The starting design was an antibody Fv, modelled against an ABM domain-containing protein from Pseudomonadota. Its light chain lay mainly along a helical stretch of the target, and its heavy chain reached a neighbouring strand. All structures and binding outcomes described here were computed rather than measured.

Target sequence: MIIVLGHVDIAPSDVDDFLNDIEAINPANKAGSGCLSYAVAIANRKAARLLVAERWQDQPSLSAHLARRETGAFVGKWSDRMQGEVLKYDAANERPLMA

Starting design: VH: QVQLQQWGAGLLKPSETLSLTCAVYGGSLSSYLWSWIRQPPGKGLEWIGEISQRGYTNYNPSLKSRVTMSVDTSKNQFSLKVSSVTAADTAVYFCARGTMLGGIIGVWGKGTTVTVSS VL: QSVLTQPPSASGTPGQRVSISCSGSSSNLEFMAVWWYQQLPGTAPKLLIFSNSYRPSGVPDRFSGSKSGTSASLAISGLRSEDEADYYCAAKNLDTGLLVFGTGTKVTVL

Predicted structure:
């Protein structure tokens, strides 16, 4: 399983446009995408910091998502209008928090 | 506006260690990937590797055994070392900045010419 | 080891369209993002295209990129004398993060 975690900082005036654009490429709406969960949420509206949390079945599923034309368009629009740190991790032994 | 300024020894003898430094002005090392790319005379571009402030490194497999990159956060600088140089390491060396999202390399230093005597 | 092959040269007259191919040694570029760079003599490369077809701010729309399974292409429409330069594709492996540059194409404006 691949976990993607991090944050993105953007201009406060861009928050709604960014959230609309990220929802348009949300892979959880596509059957067979291999996306287990996909969340982008406001951590600090005043500073326009957004948190990113994604879970992917495997690396090929994540790579296919990143290679989509729609994802490329998102990267093109936003890559020079945002800062942040979004990282991926190999994860194993998923279990309930208190187990 | 981010600017990259780079320096290091331009003339080396075989078996010496190449050492180059790149200073970042108008921006922070954090939230980016920092790269070195080289271009031998009359030839194409070769990616050497990348480093992040947090310590992630990724090197070209053909050079990995001889390459070390480092970051000096206090000076806002990153560096390249290539050990055991030969004439094949003669090139212009560029430092560059890649975005954390996608690793898109869009900001380049002016280049440093390194010559390894035969 | 991946090799990105480009034609060594391409040429055209002002106003013409020039296309440059970029081909991988593997069966396809499906899990790779393709970038294109322009290098004027004696200067550092400049990013023209990223993520297969996207232009960064300030790059004229007469530069366009495309990718299909085994290859990618850069097109320069309305060729101008200032477009005479070396052009490089690059491909980033979206799994490993490794970057490979193409062999380069010298574009001559006749």
């Amino acid at each position: 399983m691949i976990i993607v975690l991090g944050h993105v900082d953007i201009a406060p005036s861009d928050v709604d446009d960014f959230l609309n654009d990220i929802e348009a490429i949300n892979p959880a709406n596509k059957a067979g995408s291999g996306c287990l969960s996909y969340a982008v949420a406001i951590a600090n509206r005043k500073a326009a910091r957004l948190l990113v949390a994604e879970r992917w079945q495997d690396q090929p599923s994540l790579s296919a998502h990143l290679a989509r034309r729609e994802t490329g368009a998102f990267v093109g629009k936003w890559s020079d209008r945002m800062q942040g740190e979004v990282l991926k991790y190999d994860a194993a032994n998923e279990r309930p928090l208190m187990a | 506006q981010v600017q990259l300024q780079q320096w290091g020894a331009g003339l080396l003898k075989p078996s010496e260690t190449l050492s180059l430094t790149c200073a970042v002005y108008g921006g922070s090392l954090s939230s980016y990937l920092w790269s070195w790319i080289r271009q031998p005379p009359g030839k194409g571009l070769e990616w050497i590797g990348e480093i992040s402030q947090r310590g992630y490194t990724n090197y070209n497999p053909s050079l990995k055994s001889r390459v070390t990159m480092s970051v000096d956060t206090s000076k806002n600088q990153f560096s390249l070392k290539v050990s055991s140089v030969t004439a094949a390491d003669t090139a212009v060396y560029f430092c560059a900045r890649g975005t954390m999202l996608g690793g898109i390399i869009g900001v380049w230093g002016k280049g440093t010419t390194v010559t390894v005597s035969s | 080891q991946s090799v990105l092959t480009q034609p060594p040269s391409a040429s055209g007259t002002p106003g013409q369209r020039v296309s440059i191919s970029c081909s991988g040694s593997s069966s396809n570029l499906e899990f790779m993002a393709v970038w294109w760079y322009q290098q004027l003599p004696g200067t550092a490369p400049k990013l023209l295209i990223f993520s297969n077809s996207y232009r960064p701010s300030g790059v004229p729309d007469r530069f366009s990129g495309s990718k299909s399974g085994t290859s990618a292409s850069l097109a320069i429409s309305g060729l101008r004398s200032e477009d005479e330069a070396d052009y490089y594709c690059a491909a980033k492996n979206l799994d490993t993060g490794l970057l490979v540059f193409g062999t380069g194409t010298k574009v001559t404006v006749l």

Residues are numbered sequentially along each chain, not by an antibody scheme. Heavy Ser31 and Tyr32 hydrogen-bonded to target Gly84 and Gln83 respectively, heavy Arg54 and Met100 met target Glu85, and heavy Leu101 rested on target Val75 and Met82. Light Phe31, Phe50, Ser51, Tyr54 and Leu94 lined the target from Ser63 to Gly76, while light Asp95 reached target Gln59 and Lys88.

The first round put lysine in place of heavy Met100 and aspartate in place of heavy Leu101. These swaps probably left the Fv binding far less tightly, according to the prediction. In CDR-H3, the methionine had lain against target Glu85 and the leucine against target Val75 and Met82. The variant could not be placed reliably, so its contacts were unknown. Burying a charge on a nonpolar patch is generally costly, which may have been the difficulty for aspartate. Neither swap was kept.

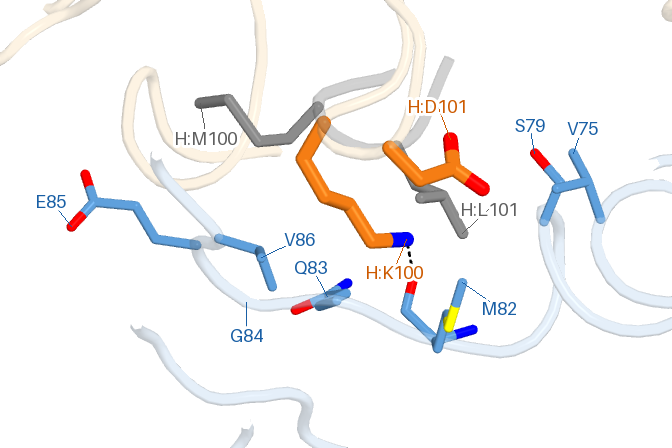
Lysine in place of heavy Met100 and aspartate in place of heavy Leu101, near target Val75, Met82 and Glu85, with old side chains gray, new ones orange and target residues blue. Throughout, dashed lines are the polar contacts of just the one model drawn; some don't hold up in repeat predictions, and the text doesn't count them.

In the second round, tryptophan in place of heavy Met100 and valine in place of heavy Ile104 were expected to leave affinity about the same. The large ring exchanged methionine's contact with target Glu85 for Val8, Met82, Gly84 and Val86, and hydrogen-bonded to the Gly84 backbone. The shorter valine lost isoleucine's faint touch on target Val75 and Ser79. Wider contact brought no clear net gain, and the starting design remained the best so far.

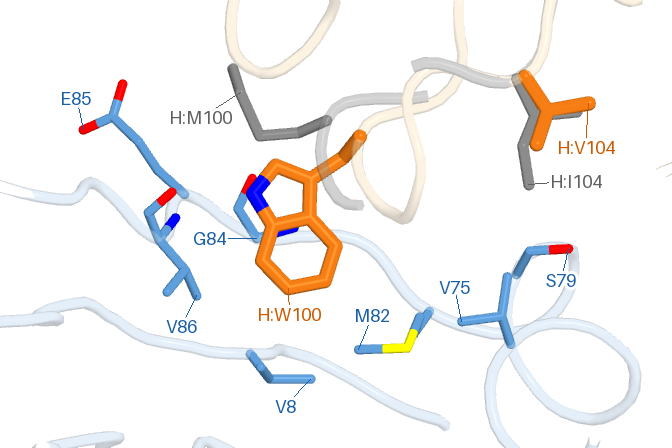
Tryptophan in place of heavy Met100 and valine in place of heavy Ile104, with target Val8, Val75, Met82, Gly84 and Val86.

Consider next glycine in place of heavy Arg54 and tyrosine in place of light Asp95. Together they hurt predicted binding. In CDR-H2, glycine had no side chain to continue arginine's salt bridge with target Glu85. In CDR-L3, tyrosine found no lasting partner where aspartate had met target Gln59 and Lys88. The Fv also shifted, light Leu94 came away from target Leu66, and the variant was set aside.

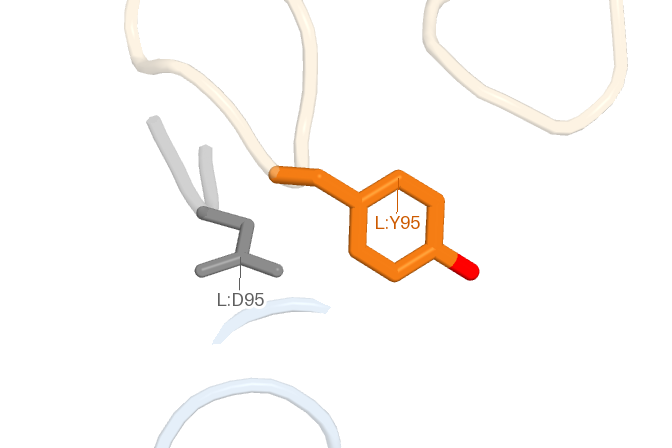
Tyrosine in place of light Asp95, with the old binder overlaid on the new pose and no target residue near enough to draw.

With tyrosine in place of heavy Ser31 and arginine in place of heavy Met100, the fourth round probably left the modelled Fv binding less tightly. The tyrosine, in CDR-H1, lay against target Gly84 and Glu85 but lacked serine's hydrogen bond to the Gly84 backbone. Arginine kept methionine's contact with target Glu85 and added a salt bridge. That glutamate already had a partner in heavy Arg54, so another positive charge may have offered little. Both swaps were dropped.

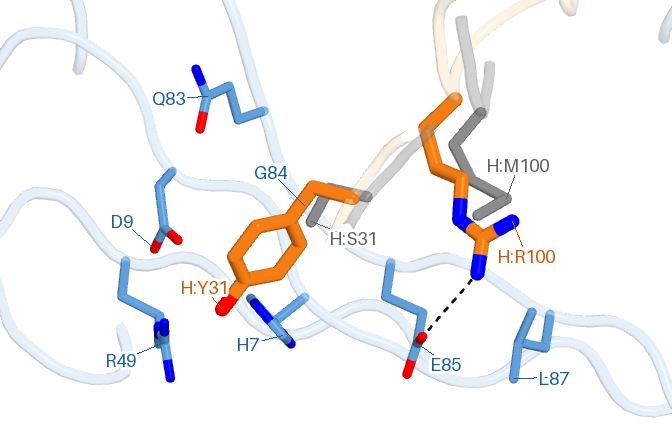
Tyrosine in place of heavy Ser31 and arginine in place of heavy Met100, with target residues including Gln83, Gly84 and Glu85.

Lysine in place of heavy Arg54 and tyrosine in place of light Asp95, the fifth pair, were expected to leave affinity roughly intact. Lysine preserved the salt bridge with target Glu85, although heavy Met100 lost touch with that residue. Tyrosine rested on target Gln59 and Pro60, without the backbone hydrogen bond to Lys88. The pair was not adopted, but it differed from the third round only at heavy position 54. Lysine therefore suited that site better than glycine, plausibly because of its charge.

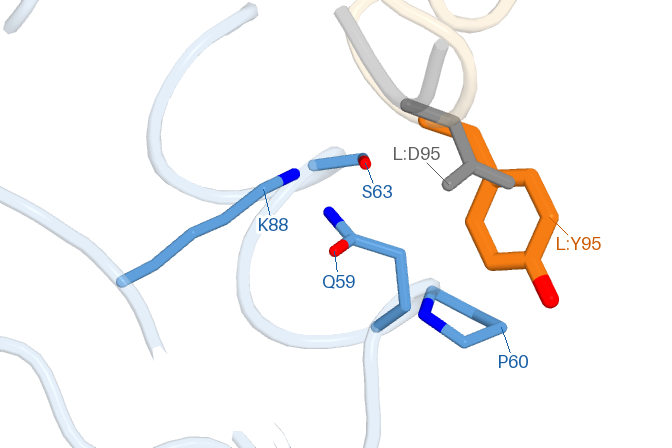
Tyrosine in place of light Asp95, with target Gln59, Pro60, Ser63 and Lys88.

Now take asparagine in place of heavy Ser31 and serine in place of light Leu94. They made little difference to predicted binding. Asparagine still touched target Gly84 but no longer hydrogen-bonded to it. The new serine gave up leucine's contacts with target Leu66 and Ala67 and bonded through its backbone to target Lys88, while heavy Leu101 reached target Val86. Gains and losses may have cancelled, and the starting design stood.

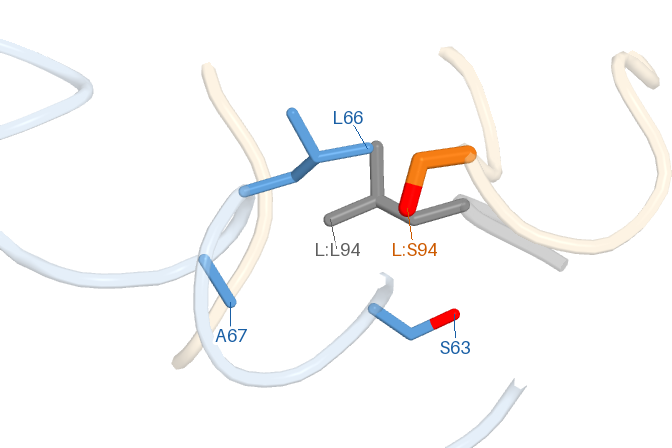
Serine in place of light Leu94, with target Ser63, Leu66 and Ala67.

The seventh round put threonine in place of heavy Ser31 and glycine in place of light Ser51. The likely result, as computed, was much looser binding. The heavy serine had bonded to target Gly84, and the light serine, in CDR-L2, had sat against target Gly72. No dependable arrangement of the new complex emerged, so contacts could not explain why such modest swaps cost so much. Neither was retained.

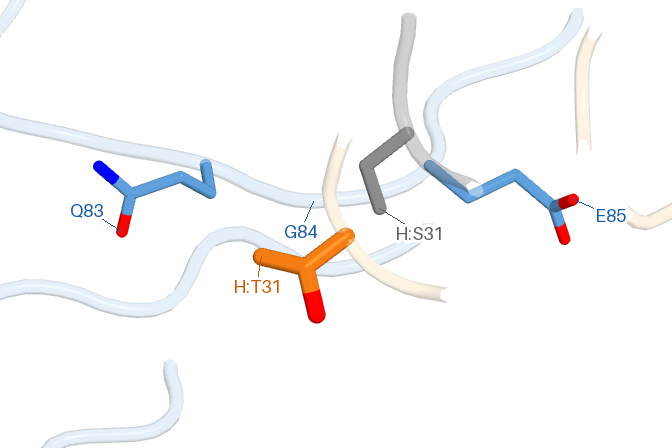
Threonine in place of heavy Ser31, with target Gln83, Gly84 and Glu85.

In the eighth round, isoleucine in place of heavy Leu101 and leucine in place of light Tyr54 were expected to raise affinity greatly. Isoleucine held the same nonpolar patch, target Val75 and Met82. In CDR-L2, leucine lay against target Arg69, Gly72 and Ala73, where tyrosine had covered Ala73 and Gly76. The Fv shifted, bringing heavy Arg54 onto target Leu87, heavy Thr99 onto target Ser79, and heavy Arg97 into a salt bridge with target Asp80. Meanwhile light Phe50 left target Val75, and light Leu94 left target Leu66 and Ala67. The benefit may have come from this reseating, though neither swap could be credited alone. The variant became the best design so far.

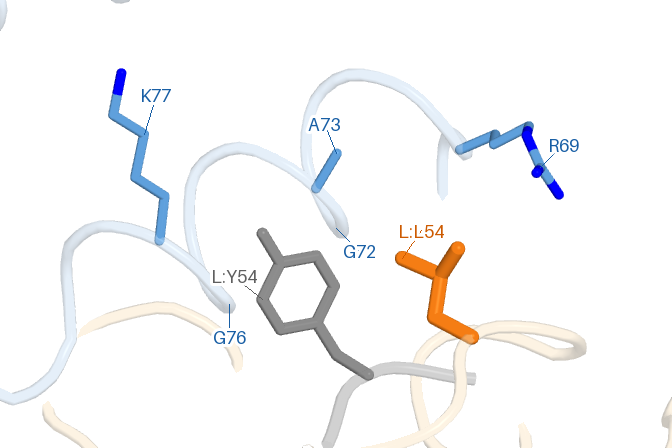
Leucine in place of light Tyr54, with target Arg69, Gly72, Ala73 and Gly76.

Consider, on that new background, asparagine in place of heavy Ser28 and glutamine in place of heavy Ser31. They hurt predicted binding severely. Position 28 only grazed target Gln83 before and after. Glutamine kept a hydrogen bond to the target's Gly84 backbone, but lost serine's bond to Gln83 and its backbone-to-backbone pairing with Gly84. Heavy-chain contacts with target Ser79, Met82 and Leu87 also disappeared, suggesting that the disturbance spread beyond CDR-H1. The pair was discarded.

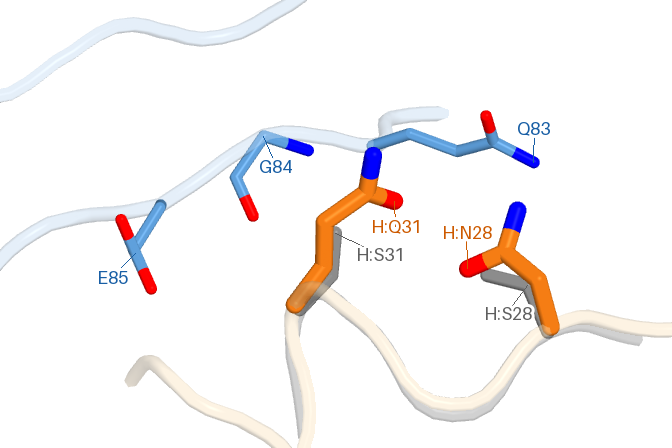
Glutamine in place of heavy Ser31 and asparagine in place of heavy Ser28, with target Gln83, Gly84 and Glu85.

With lysine in place of light Phe31 and tyrosine in place of light Leu94, the tenth round probably left the modelled Fv binding more tightly. In CDR-L1, lysine gave up phenylalanine's contact with target Pro60 and only brushed Ala67. Whereas leucine had rested on target Gln59 and Pro60, tyrosine spread over Ser63, Leu66 and Ala67 and bonded through its backbone to Gln59 and Ser63. Light Asp95 also engaged those last two residues. This closer fit of CDR-L3 plausibly outweighed the loss of heavy Met100's contact with target Val86 and light Ala33's with target Ala67. Both swaps were carried forward.

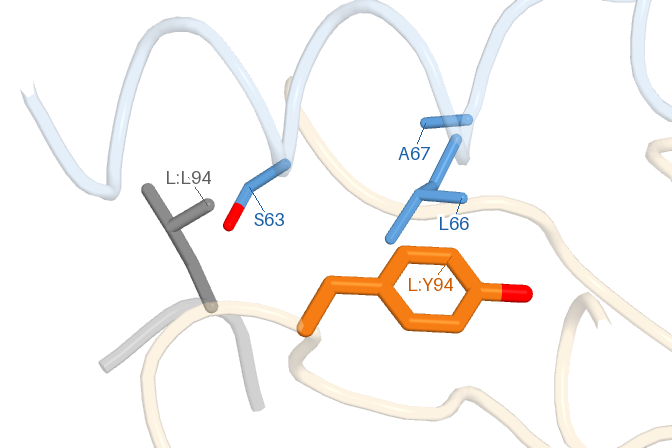
Tyrosine in place of light Leu94, with target Ser63, Leu66 and Ala67 and the old binder overlaid on the new pose.

Glycine in place of heavy Ser31 and phenylalanine in place of light Ser51, the eleventh pair, were expected to lower affinity. Phenylalanine settled on target Gly72 and Val75, where serine had scarcely reached Gly72. The new glycine, however, lost the contact with target Gln83 and the hydrogen bond to Gly84, and heavy Thr99 and Met100 lost contacts with target Ser79, Met82 and Gly84. Added packing on the helix apparently did not compensate, and the pair was dropped.

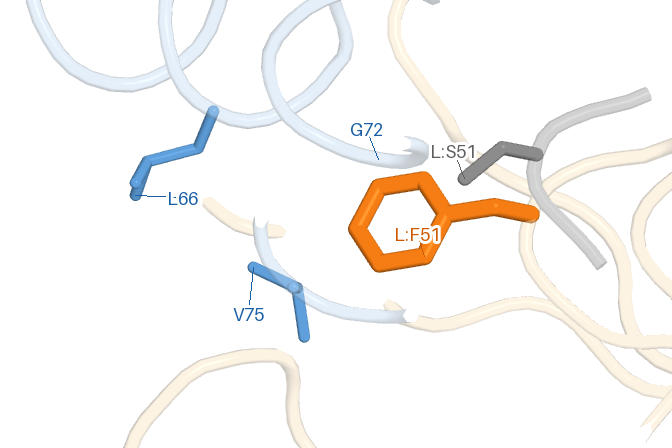
Phenylalanine in place of light Ser51, with target Leu66, Gly72 and Val75.

Turn to aspartate in place of light Ser53 and methionine in place of light Lys92. This pair hurt predicted binding badly. Aspartate, in CDR-L2, replaced a hydrogen bond to target Arg69 with a salt bridge. Position 92 had no consistent target contact with either side chain, yet nearby light Tyr94 lost its hold on target Gln59 and Leu66 while gaining Pro60, and heavy Met100 left target Gly84. The lysine may have helped to shape CDR-L3. The best design so far was unchanged.

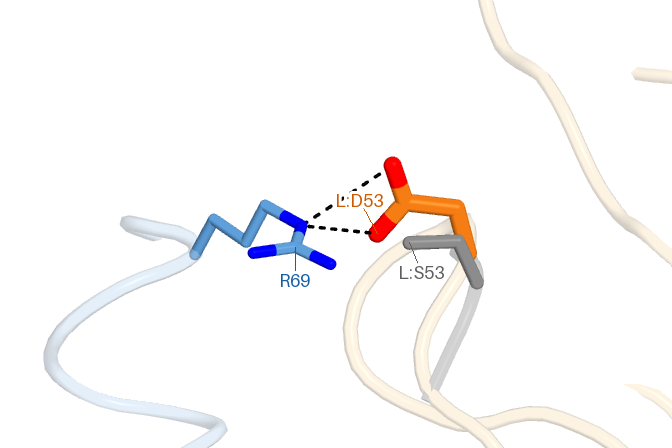
Aspartate in place of light Ser53, with target Arg69.

The thirteenth round put lysine in place of heavy Arg54 and, again, aspartate in place of light Ser53. The likely result, as computed, was tighter binding. Lysine kept the salt bridge with target Glu85 but no longer touched Leu87, and aspartate again paired with target Arg69. Heavy Tyr32 gained a hydrogen bond to target Asp80, heavy Met100 regained target Val86, and light Ala33 returned to target Ala67. Both swaps were kept. Since aspartate was acceptable here, suspicion for the preceding loss fell on the methionine at light position 92, although no variant tested it alone.

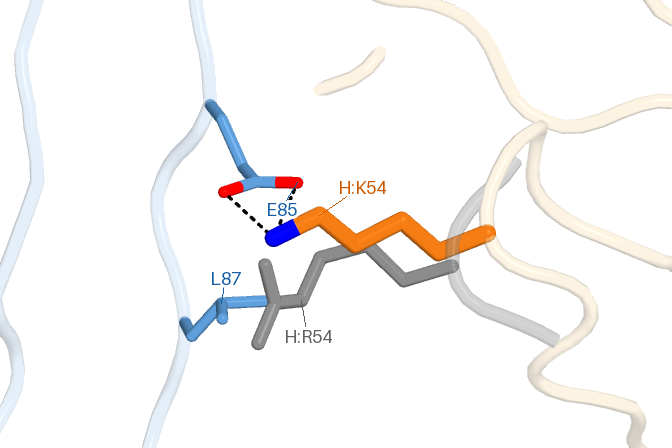
Lysine in place of heavy Arg54, with target Glu85 and Leu87.

In the fourteenth round, valine in place of light Leu54 and histidine in place of light Asp95 were expected to lower affinity sharply. Leucine had spanned target Arg69, Gly72 and Ala73, but valine, seemingly too short, only skimmed Ala73. Histidine kept neither aspartate's contact with target Gln59 nor its hydrogen bonds to Ser63. Heavy Ser31 and light Tyr94 gained some packing, while heavy Tyr32, Thr99 and Met100 lost contacts. The swaps were not kept.

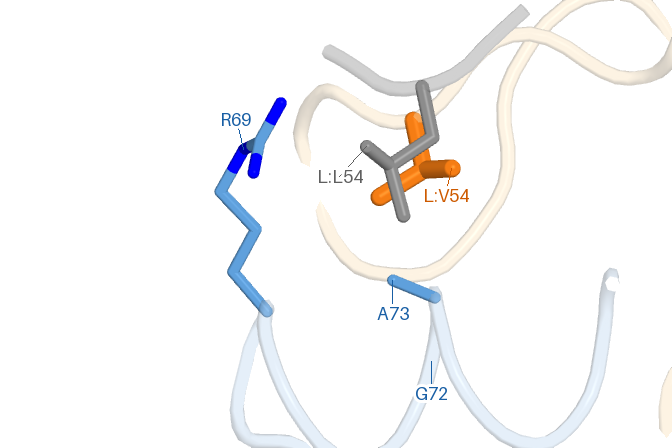
Valine in place of light Leu54, with target Arg69, Gly72 and Ala73.

Now consider glutamine in place of heavy Ser31 and glutamine in place of heavy Arg97. They hurt predicted binding. At position 31, glutamine still touched target Gln83 but lacked serine's hydrogen bonds to Gln83 and Gly84. At position 97, in CDR-H3, the neutral side chain could not sustain the salt bridge with target Asp80. Heavy Tyr32 also lost its bond to target Ser79, and heavy Met100 left target Val86. Either swap could have been responsible, and both were rejected.

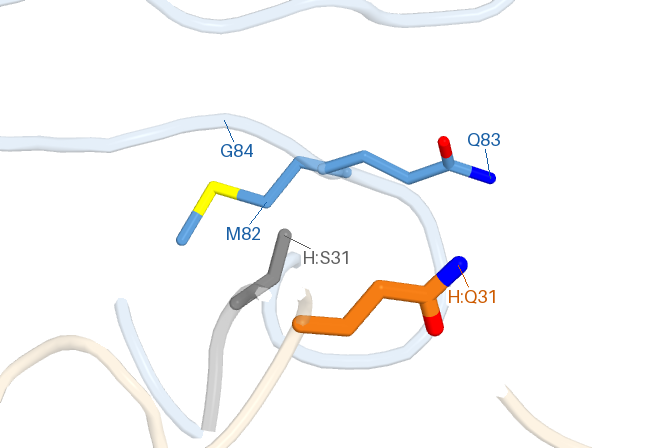
Glutamine in place of heavy Ser31, with target Met82, Gln83 and Gly84.

The best design overall was that of the thirteenth round, which had a confidently modelled interface and was predicted to bind far better than the start. It carried the new residues Lys54 and Ile101 in the heavy chain, and Lys31, Asp53, Leu54 and Tyr94 in the light chain.

Final design: VH: QVQLQQWGAGLLKPSETLSLTCAVYGGSLSSYLWSWIRQPPGKGLEWIGEISQKGYTNYNPSLKSRVTMSVDTSKNQFSLKVSSVTAADTAVYFCARGTMIGGIIGVWGKGTTVTVSS VL: QSVLTQPPSASGTPGQRVSISCSGSSSNLEKMAVWWYQQLPGTAPKLLIFSNDLRPSGVPDRFSGSKSGTSASLAISGLRSEDEADYYCAAKNYDTGLLVFGTGTKVTVL

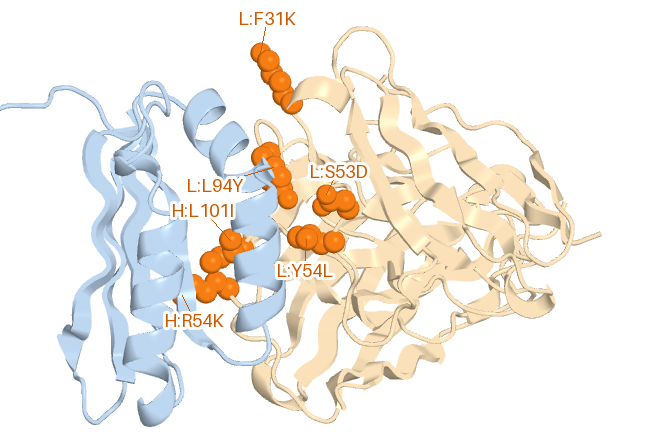
The whole final complex, with the target pale blue, the binder pale orange and side chains that differ from the start as orange spheres.

For this target, the predictions favored a nonpolar centre flanked by matched charges. Heavy Ile101 covered target Val75 and Met82, with heavy Thr99 beside it and heavy Met100 along the strand. On the helical stretch, the preferred design had a leucine at light position 54 to reach across target Arg69, Gly72 and Ala73, a tyrosine at light position 94 over target Leu66 and Ala67, and light Asp95 bonded to target Ser63. Positive side chains at heavy positions 54 and 97 met target Glu85 and Asp80, and a negative one at light position 53 met target Arg69. Heavy position 31 appeared best left as a small, hydrogen-bonding serine beside target Gln83 and Gly84, although asparagine was tolerated in one pairing.

The predictions disfavored variants that put charges at heavy positions 100 and 101, removed the positive charge at heavy 54 or 97, shortened light Leu54, or replaced light Ser51 or Lys92. Because the swaps came in pairs, these preferences are firmer for the combinations than for any single residue.